# Mutating a minibinder against a Bacillus DUF1642 protein

The target is a DUF1642 domain-containing protein from Bacillus.

Target sequence: MKPEITKEQAEAIEFLREHYDDRRILELYDEDVIGHVHDAYGHDCGSLYDLDLIDFAAALINGYEIAKSPEQKVREHYEKLAAKRRYVPGCIDEIKVYTEMDTIRRTLDMLGIEIDFVNVIREEADANGFGY

Starting binder sequence: SKKEALYKAHQARMEKGKKQSVRLVKKRLAKLEAAGGGEEAKKALLELQEKKNKKAKALIISQYKEMLKAIEEEEAAQ

Here is the predicted structure of the unmutated complex.
């Protein structure tokens, strides 16, 4: 079983593996000190305590999947809509897809949420319009 | 100064350790109660958590002492 964990938790696991084997990592977790062993090097492993022991051990031994943020889920849905739009140009289904994409952008704007490539346009540095 | 910055960081790590300890104890007590644990089990949990808190505090203090020693050695070499 591969639990879903956050990006911070995955980074913490991989950082700890640079310094300790799995048995030692589990011992540090059990001793409630895993968040402190390398804190001086800018790595905060304390987020691992948001996982219970079983999920932590499974992530460490069996591997893990990184949970997608709500923003990533919205972006992925929007990208699927954009791809679907190309298959049905000029028909009622294209209008429905375009309307849904527009609604997503407007809803995010009303909530004050910015998602790259959905409601925020990112220009490449070599294409910058300079001062716009 | 380096020493003053280190001491402020140490105080923050001690406070972080206290907050983490409180959060973990509350979470573990809630799980024990949900599983039907009685007062004897709660007492054993609290005793175990106190031992773990002492170890965590000692680690934070040891890290501070090592870093302080490094700063003092650097300053003495100048």
């Amino acid at each position: 079983m591969k639990p879903e964990i956050t990006k911070e938790q995955a980074e913490a696991i991989e950082f700890l593996r640079e310094h300790y084997d799995d048995r030692r990592i589990l011992e540090l977790y059990d001793e409630d000190v895993i968040g402190h062993v390398h804190d001086a090097y800018g790595h905060d492993c304390g987020s691992l305590y948001d996982l219970d022991l079983i999920d932590f051990a499974a992530a460490l031994i069996n591997g893990y999947e990184i949970a997608k943020s709500p923003e990533q889920k919205v972006r992925e849905h929007y990208e699927k809509l954009a791809a679907k739009r190309r298959y049905v140009p000029g028909c009622i289904d294209e209008i429905k897809v375009y309307t849904e994409m527009d609604t997503i952008r407007r809803t995010l704007d009303m909530l004050g949420i910015e998602i790259d490539f959905v409601n925020v346009i990112r220009e490449e540095a070599d294409a910058n319009g300079f001062g716009y | 100064s380096k020493k003053e910055a280190l001491y402020k960081a140490h105080q923050a790590r001690m406070e972080k350790g206290k907050k983490q300890s409180v959060r973990l104890v509350k979470k573990r007590l809630a799980k024990l109660e949900a599983a039907g644990g009685g007062e004897e089990a709660k007492k054993a949990l609290l005793e175990l958590q106190e031992k773990k808190n002492k170890k965590a505090k000692a680690l934070i203090i040891s890290q501070y002492k090592e870093m302080l020693k490094a700063i003092e050695e650097e300053e003495a070499a100048q």

Every structure and effect on binding described here is a computer prediction, not a measurement.

## Q20D

Gln20, on the binder's first helix, hydrogen-bonds to the backbone of target Asp32 and rests against target Tyr49. Replacing it with aspartate is disfavored by the calculation. The mutant has no reliable placement, probably because this acidic surface repels the added negative charge.

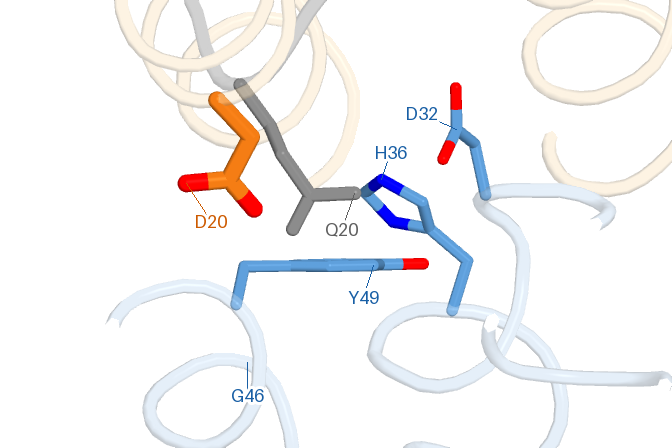
Q20D with target Asp32, His36, Gly46 and Tyr49; close-ups show the old side chain in gray, the new in orange and target residues in blue. Throughout, dashed lines are the polar contacts of just the one model drawn; the discussion ignores those that don't recur across predictions.

## K16A

Binder Lys16, a turn earlier, forms salt bridges with target Asp39 and Asp44. Alanine here is predicted to be harmful. The docking becomes uncertain, suggesting that these charge pairs help locate the helix.

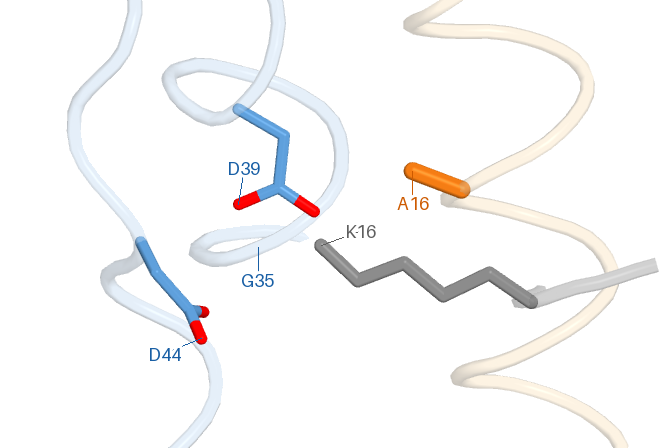
K16A with target Gly35, Asp39 and Asp44.

## A56I

Ala56, on the binder's second helix, only grazes target Asp32, Val33 and His36. The calculation strongly favors isoleucine, and this mutant becomes the parent sequence.

Ile56 sits against target Asp32 and His36, apparently filling space that alanine leaves empty. Binder Gln49 gains a hydrogen bond and Lys52 a salt bridge to target Asp32, while binder Gln63 settles against target Ala40. The salt bridge from binder Arg13 to target Asp39 is lost, as is the contact of binder Ile60 with target His36.

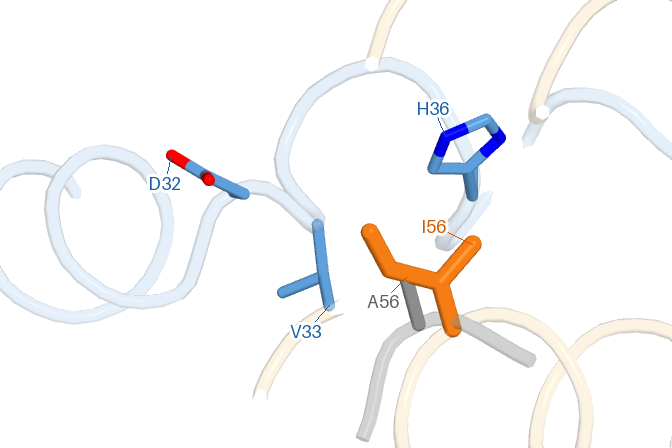
A56I with target Asp32, Val33 and His36.

## I56Y

Tyrosine replaces binder Ile56, which lies against target Asp32 and His36. The predicted effect is very harmful. No dependable complex emerges, and the ring may simply be too large for the space.

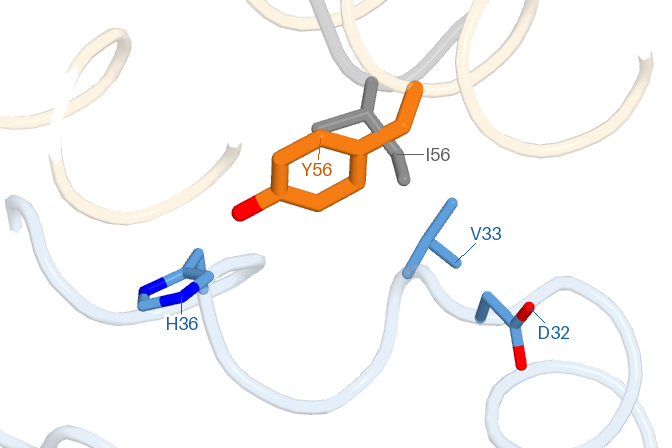
I56Y with target Asp32, Val33 and His36.

## I56E

Glutamate takes the place of the same isoleucine beside target Asp32 and His36. It is strongly disfavored by the calculation. The binder's position is unresolved, plausibly because a partly buried carboxylate would lie next to the target's aspartate.

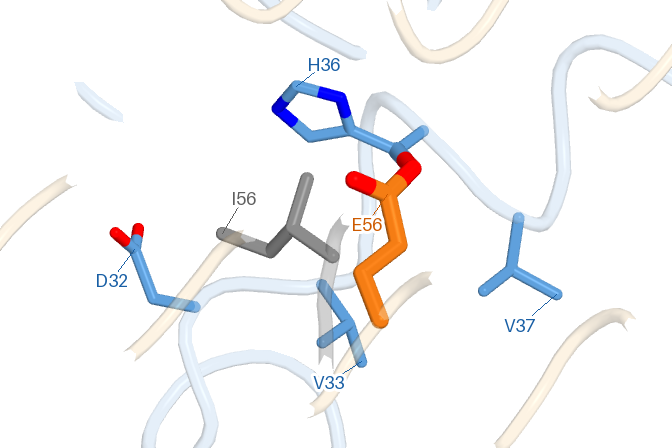
I56E with target Asp32, Val33, His36 and Val37.

## Q20T

In the current parent sequence, Gln20 hydrogen-bonds to target His36 and the backbone of target Gly46, and leans on target Tyr49. Threonine is predicted to be harmless but no improvement, so it is not kept. Thr20 makes no lasting contact with the target. The glutamine's contacts thus seem dispensable, which points to charge as the problem with aspartate.

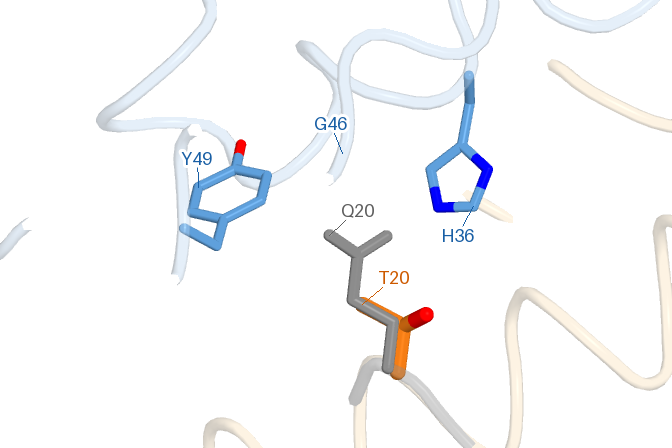
Q20T with target His36, Gly46 and Tyr49.

## Q20R

Arginine replaces that glutamine among target His36, Gly46 and Tyr49. The mutation is predicted to be helpful and joins Ile56 in the parent sequence.

Arg20 lies along target His36 and forms a salt bridge with target Asp44, although binder Lys52 loses its bridge to target Asp32. Charge offers a consistent reading of this position: negative hurts, neutral is tolerated and positive helps.

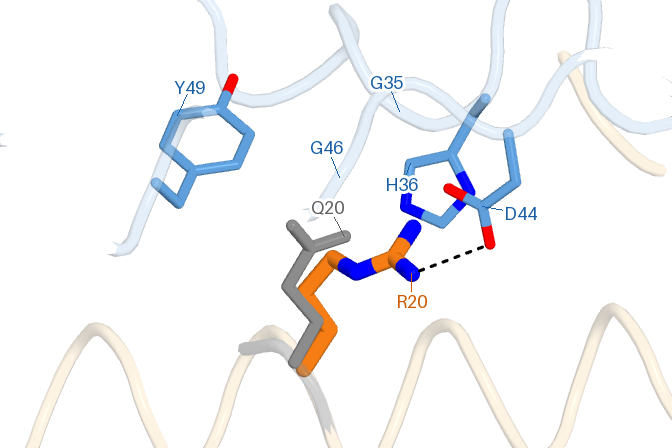
Q20R with target Gly35, His36, Asp44, Gly46 and Tyr49.

## K52E

Lys52, on the binder's second helix, hydrogen-bonds to the backbone of target Asp30 and rests on target Asp32. Reversing its charge is heavily disfavored by the calculation. The mutant finds no clear binding mode. Glutamate cannot donate that hydrogen bond and is probably repelled by the target's Asp30, Glu31 and Asp32.

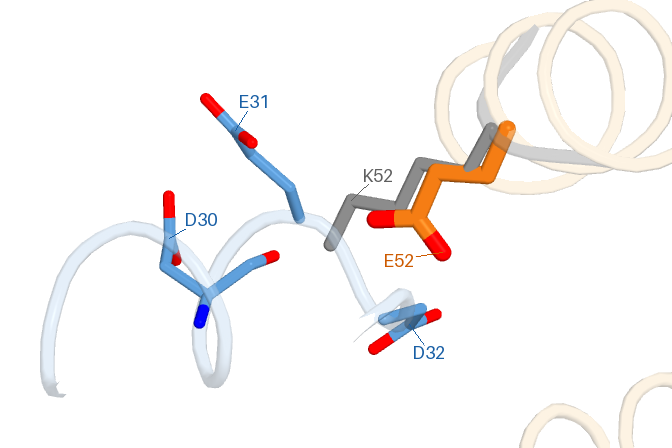
K52E, overlaid on the parent's pose, with target Asp30, Glu31 and Asp32.

## Q63W

Binder Gln63 hydrogen-bonds to the backbone of target His36 and Val37 and touches target Ala40. Tryptophan is predicted to be very harmful.

The ring lies against target Ala40 and Tyr41, but the backbone bonds disappear, along with a hydrogen bond from binder Glu66 to target Tyr41. Binder Lys52 regains its bridge to target Asp32. Nonpolar bulk seems a poor substitute for an amide that pairs with the target's loop.

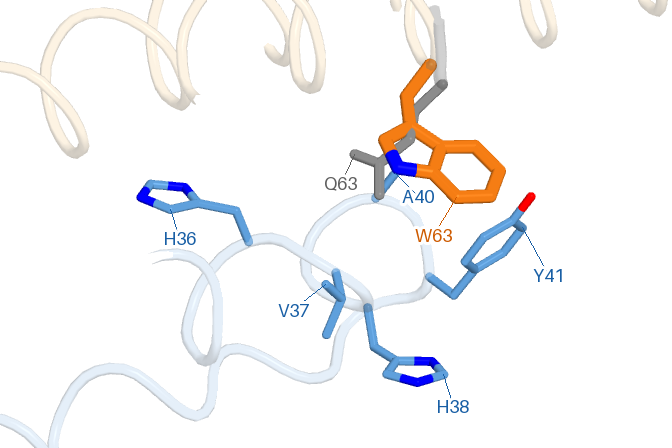
Q63W with target His36, Val37, His38, Ala40 and Tyr41.

## L59F

Binder Leu59 nestles against target Val33, His36 and Val37. The calculation strongly disfavors phenylalanine here.

Phe59 touches the same residues, and binder Lys31 gains a salt bridge to target Asp52. However, binder Gln63 loses contact with target Ala40, and binder Glu66 its bond to target Tyr41. The larger ring may lever this part of the helix away.

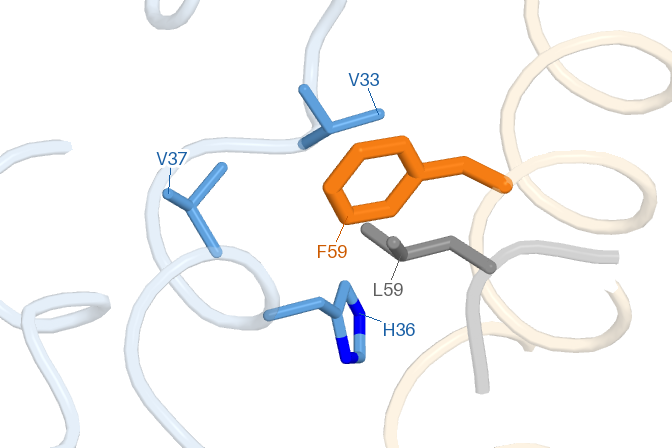
L59F with target Val33, His36 and Val37.

## G17A and K52S

Binder Gly17, which just brushes target His36, becomes alanine. Binder Lys52, bonded to the backbone of target Asp30 and resting on target Asp32, becomes serine. Together they are predicted to be very harmful, and the complex is poorly defined. Losing the lysine's reach and charge could explain this, but so could crowding at position 17, and the effects cannot be separated.

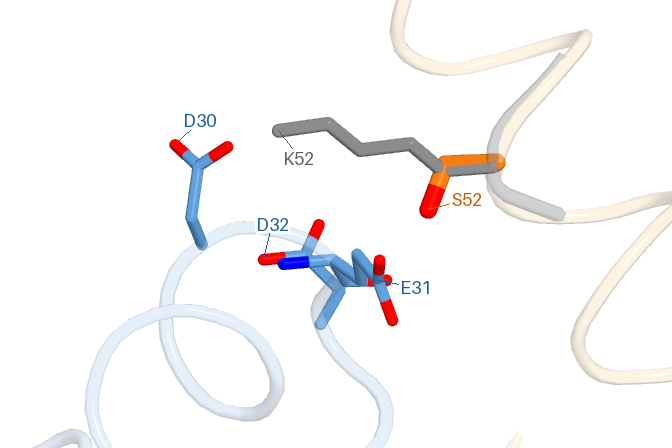
K52S, overlaid on the parent's pose, with target Asp30, Glu31 and Asp32.

## M67A

Met67, further along the binder's second helix, only skims target Ala40 and Tyr41. Shortening it to alanine is strongly disfavored by the calculation.

Ala67 keeps a faint contact with target Tyr41. Binder Arg20 no longer lies against target His36, and hydrogen bonds from binder Gln63 to the target's Val37 backbone and binder Glu66 to target Tyr41 vanish. Methionine's own contacts do not explain so large an effect; it may support its neighbors.

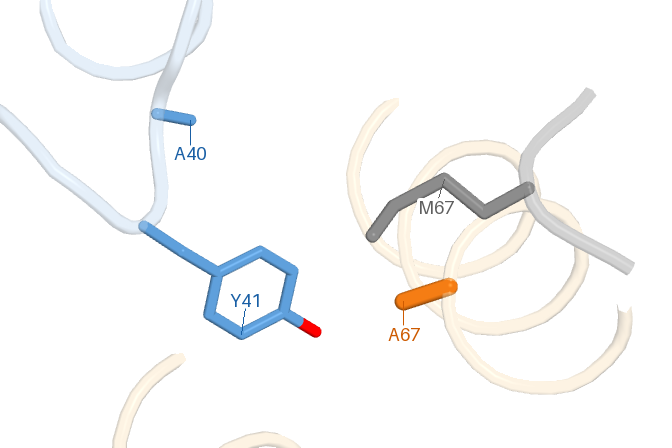
M67A with target Ala40 and Tyr41.

## R13S

Arg13, on the binder's first helix, lies across target Asp39 and Ala40. Serine is predicted to do considerable harm.

Ser13 hydrogen-bonds to target Asp39, and binder Lys52 recovers its bridge to target Asp32, but binder Arg20 loses contact with target His36. A small hydroxyl apparently cannot replace arginine's length and charge.

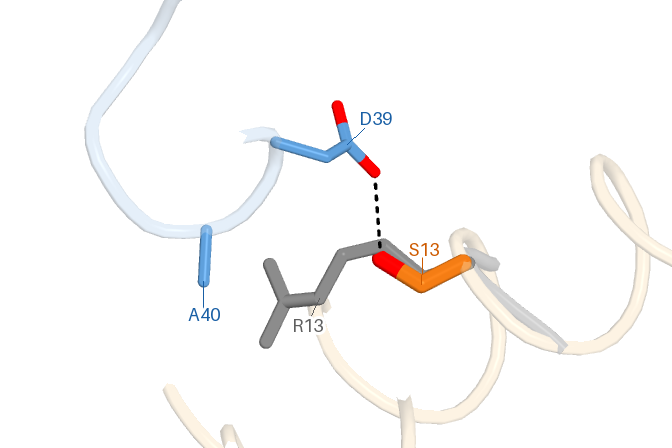
R13S with target Asp39 and Ala40.

## R20T and L24Y

Threonine replaces binder Arg20, which contacts target His36 and Asp44, and tyrosine replaces binder Leu24, which rests on target Tyr49. The pair is heavily disfavored by the calculation, with no trustworthy docking. The earlier mutants at position 20 suggest that giving up arginine costs something. Tyrosine may add crowding, but it is not tested alone.

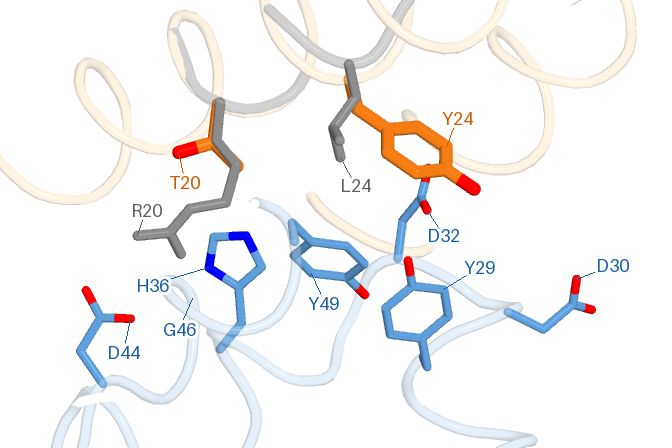
R20T and L24Y, overlaid on the parent's pose, with target Tyr29, Asp30, Asp32, His36, Asp44, Gly46 and Tyr49.

## Q63M

Methionine replaces binder Gln63, which bonds to the backbone of target His36 and Val37 and touches target Ala40. This is predicted to be harmful, though less so than tryptophan.

Met63 makes only glancing contact with those residues, and binder Glu66 again loses its bond to target Tyr41. Binder Arg20 gains a hydrogen bond to target His36, and binder Lys52 a bridge to target Asp32. Since methionine is close to glutamine in size, the amide itself probably matters.

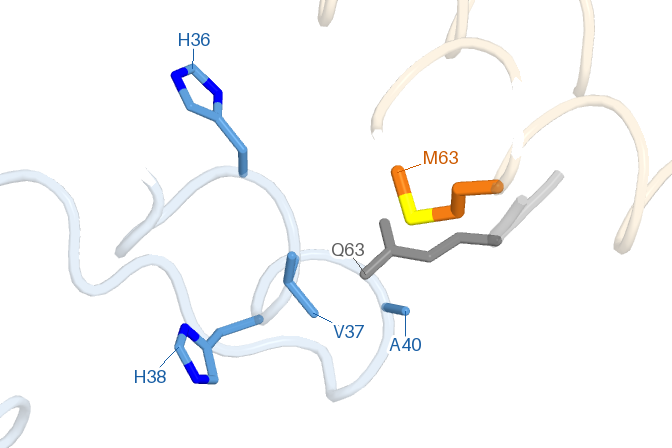
Q63M with target His36, Val37, His38 and Ala40.

## R28Y

Arg28, on the binder's first helix, forms a salt bridge with target Asp32. The calculation strongly disfavors tyrosine. The binder's placement becomes uncertain, probably because a neutral ring cannot supply that charge pairing.

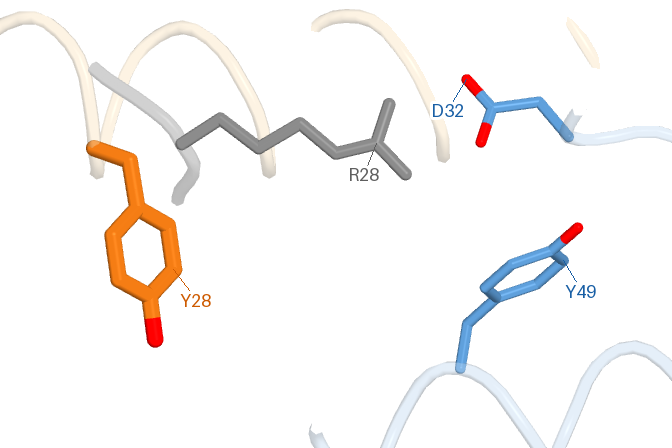
R28Y, overlaid on the parent's pose, with target Asp32 and Tyr49.

## I56V and L59V

Valine replaces both binder Ile56, against target Asp32 and His36, and binder Leu59, against target Val33, His36 and Val37. The combination is predicted to be helpful and is carried forward.

Both valines keep their predecessors' partners. Binder Lys52 gains a salt bridge to target Asp30, binder Lys55 meets target Val33, and binder Ile60 returns to target His36. Smaller side chains may let the helix sit closer, though neither mutation can be credited alone.

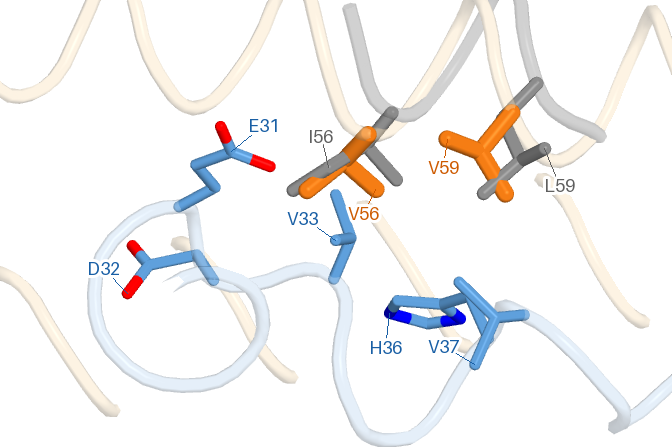
I56V and L59V with target Glu31, Asp32, Val33, His36 and Val37.

## The resulting design

The best design carries Q20R, A56V and L59V relative to the start. The calculation favors it by a wide margin and models its interface with confidence.

Final binder sequence: SKKEALYKAHQARMEKGKKRSVRLVKKRLAKLEAAGGGEEAKKALLELQEKKNKKVKAVIISQYKEMLKAIEEEEAAQ

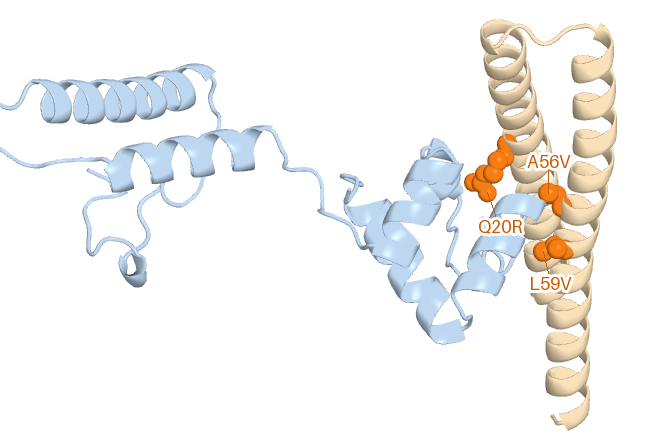
The final complex, with the target pale blue, the binder pale orange and side chains that differ from the start as orange spheres.

## What the target wants

The predictions favor long, positively charged binder side chains facing the target's aspartates: Arg13 at Asp39, Lys16 at Asp39 and Asp44, Arg20 at Asp44, Arg28 at Asp32 and Lys52 at Asp30. Binder Arg23 also pairs with target Asp50, though it is untested.

Against the target's loop from Asp32 to Val37, they favor compact, branched nonpolar residues at binder positions 56 and 59. They also favor keeping binder Gln63 for its bonds to that loop's backbone, and binder Met67 beside target Tyr41.

The calculation disfavors acidic residues at binder positions 20, 52 and 56, aromatic rings at 28, 56, 59 and 63, and short replacements at 13, 16 and 67.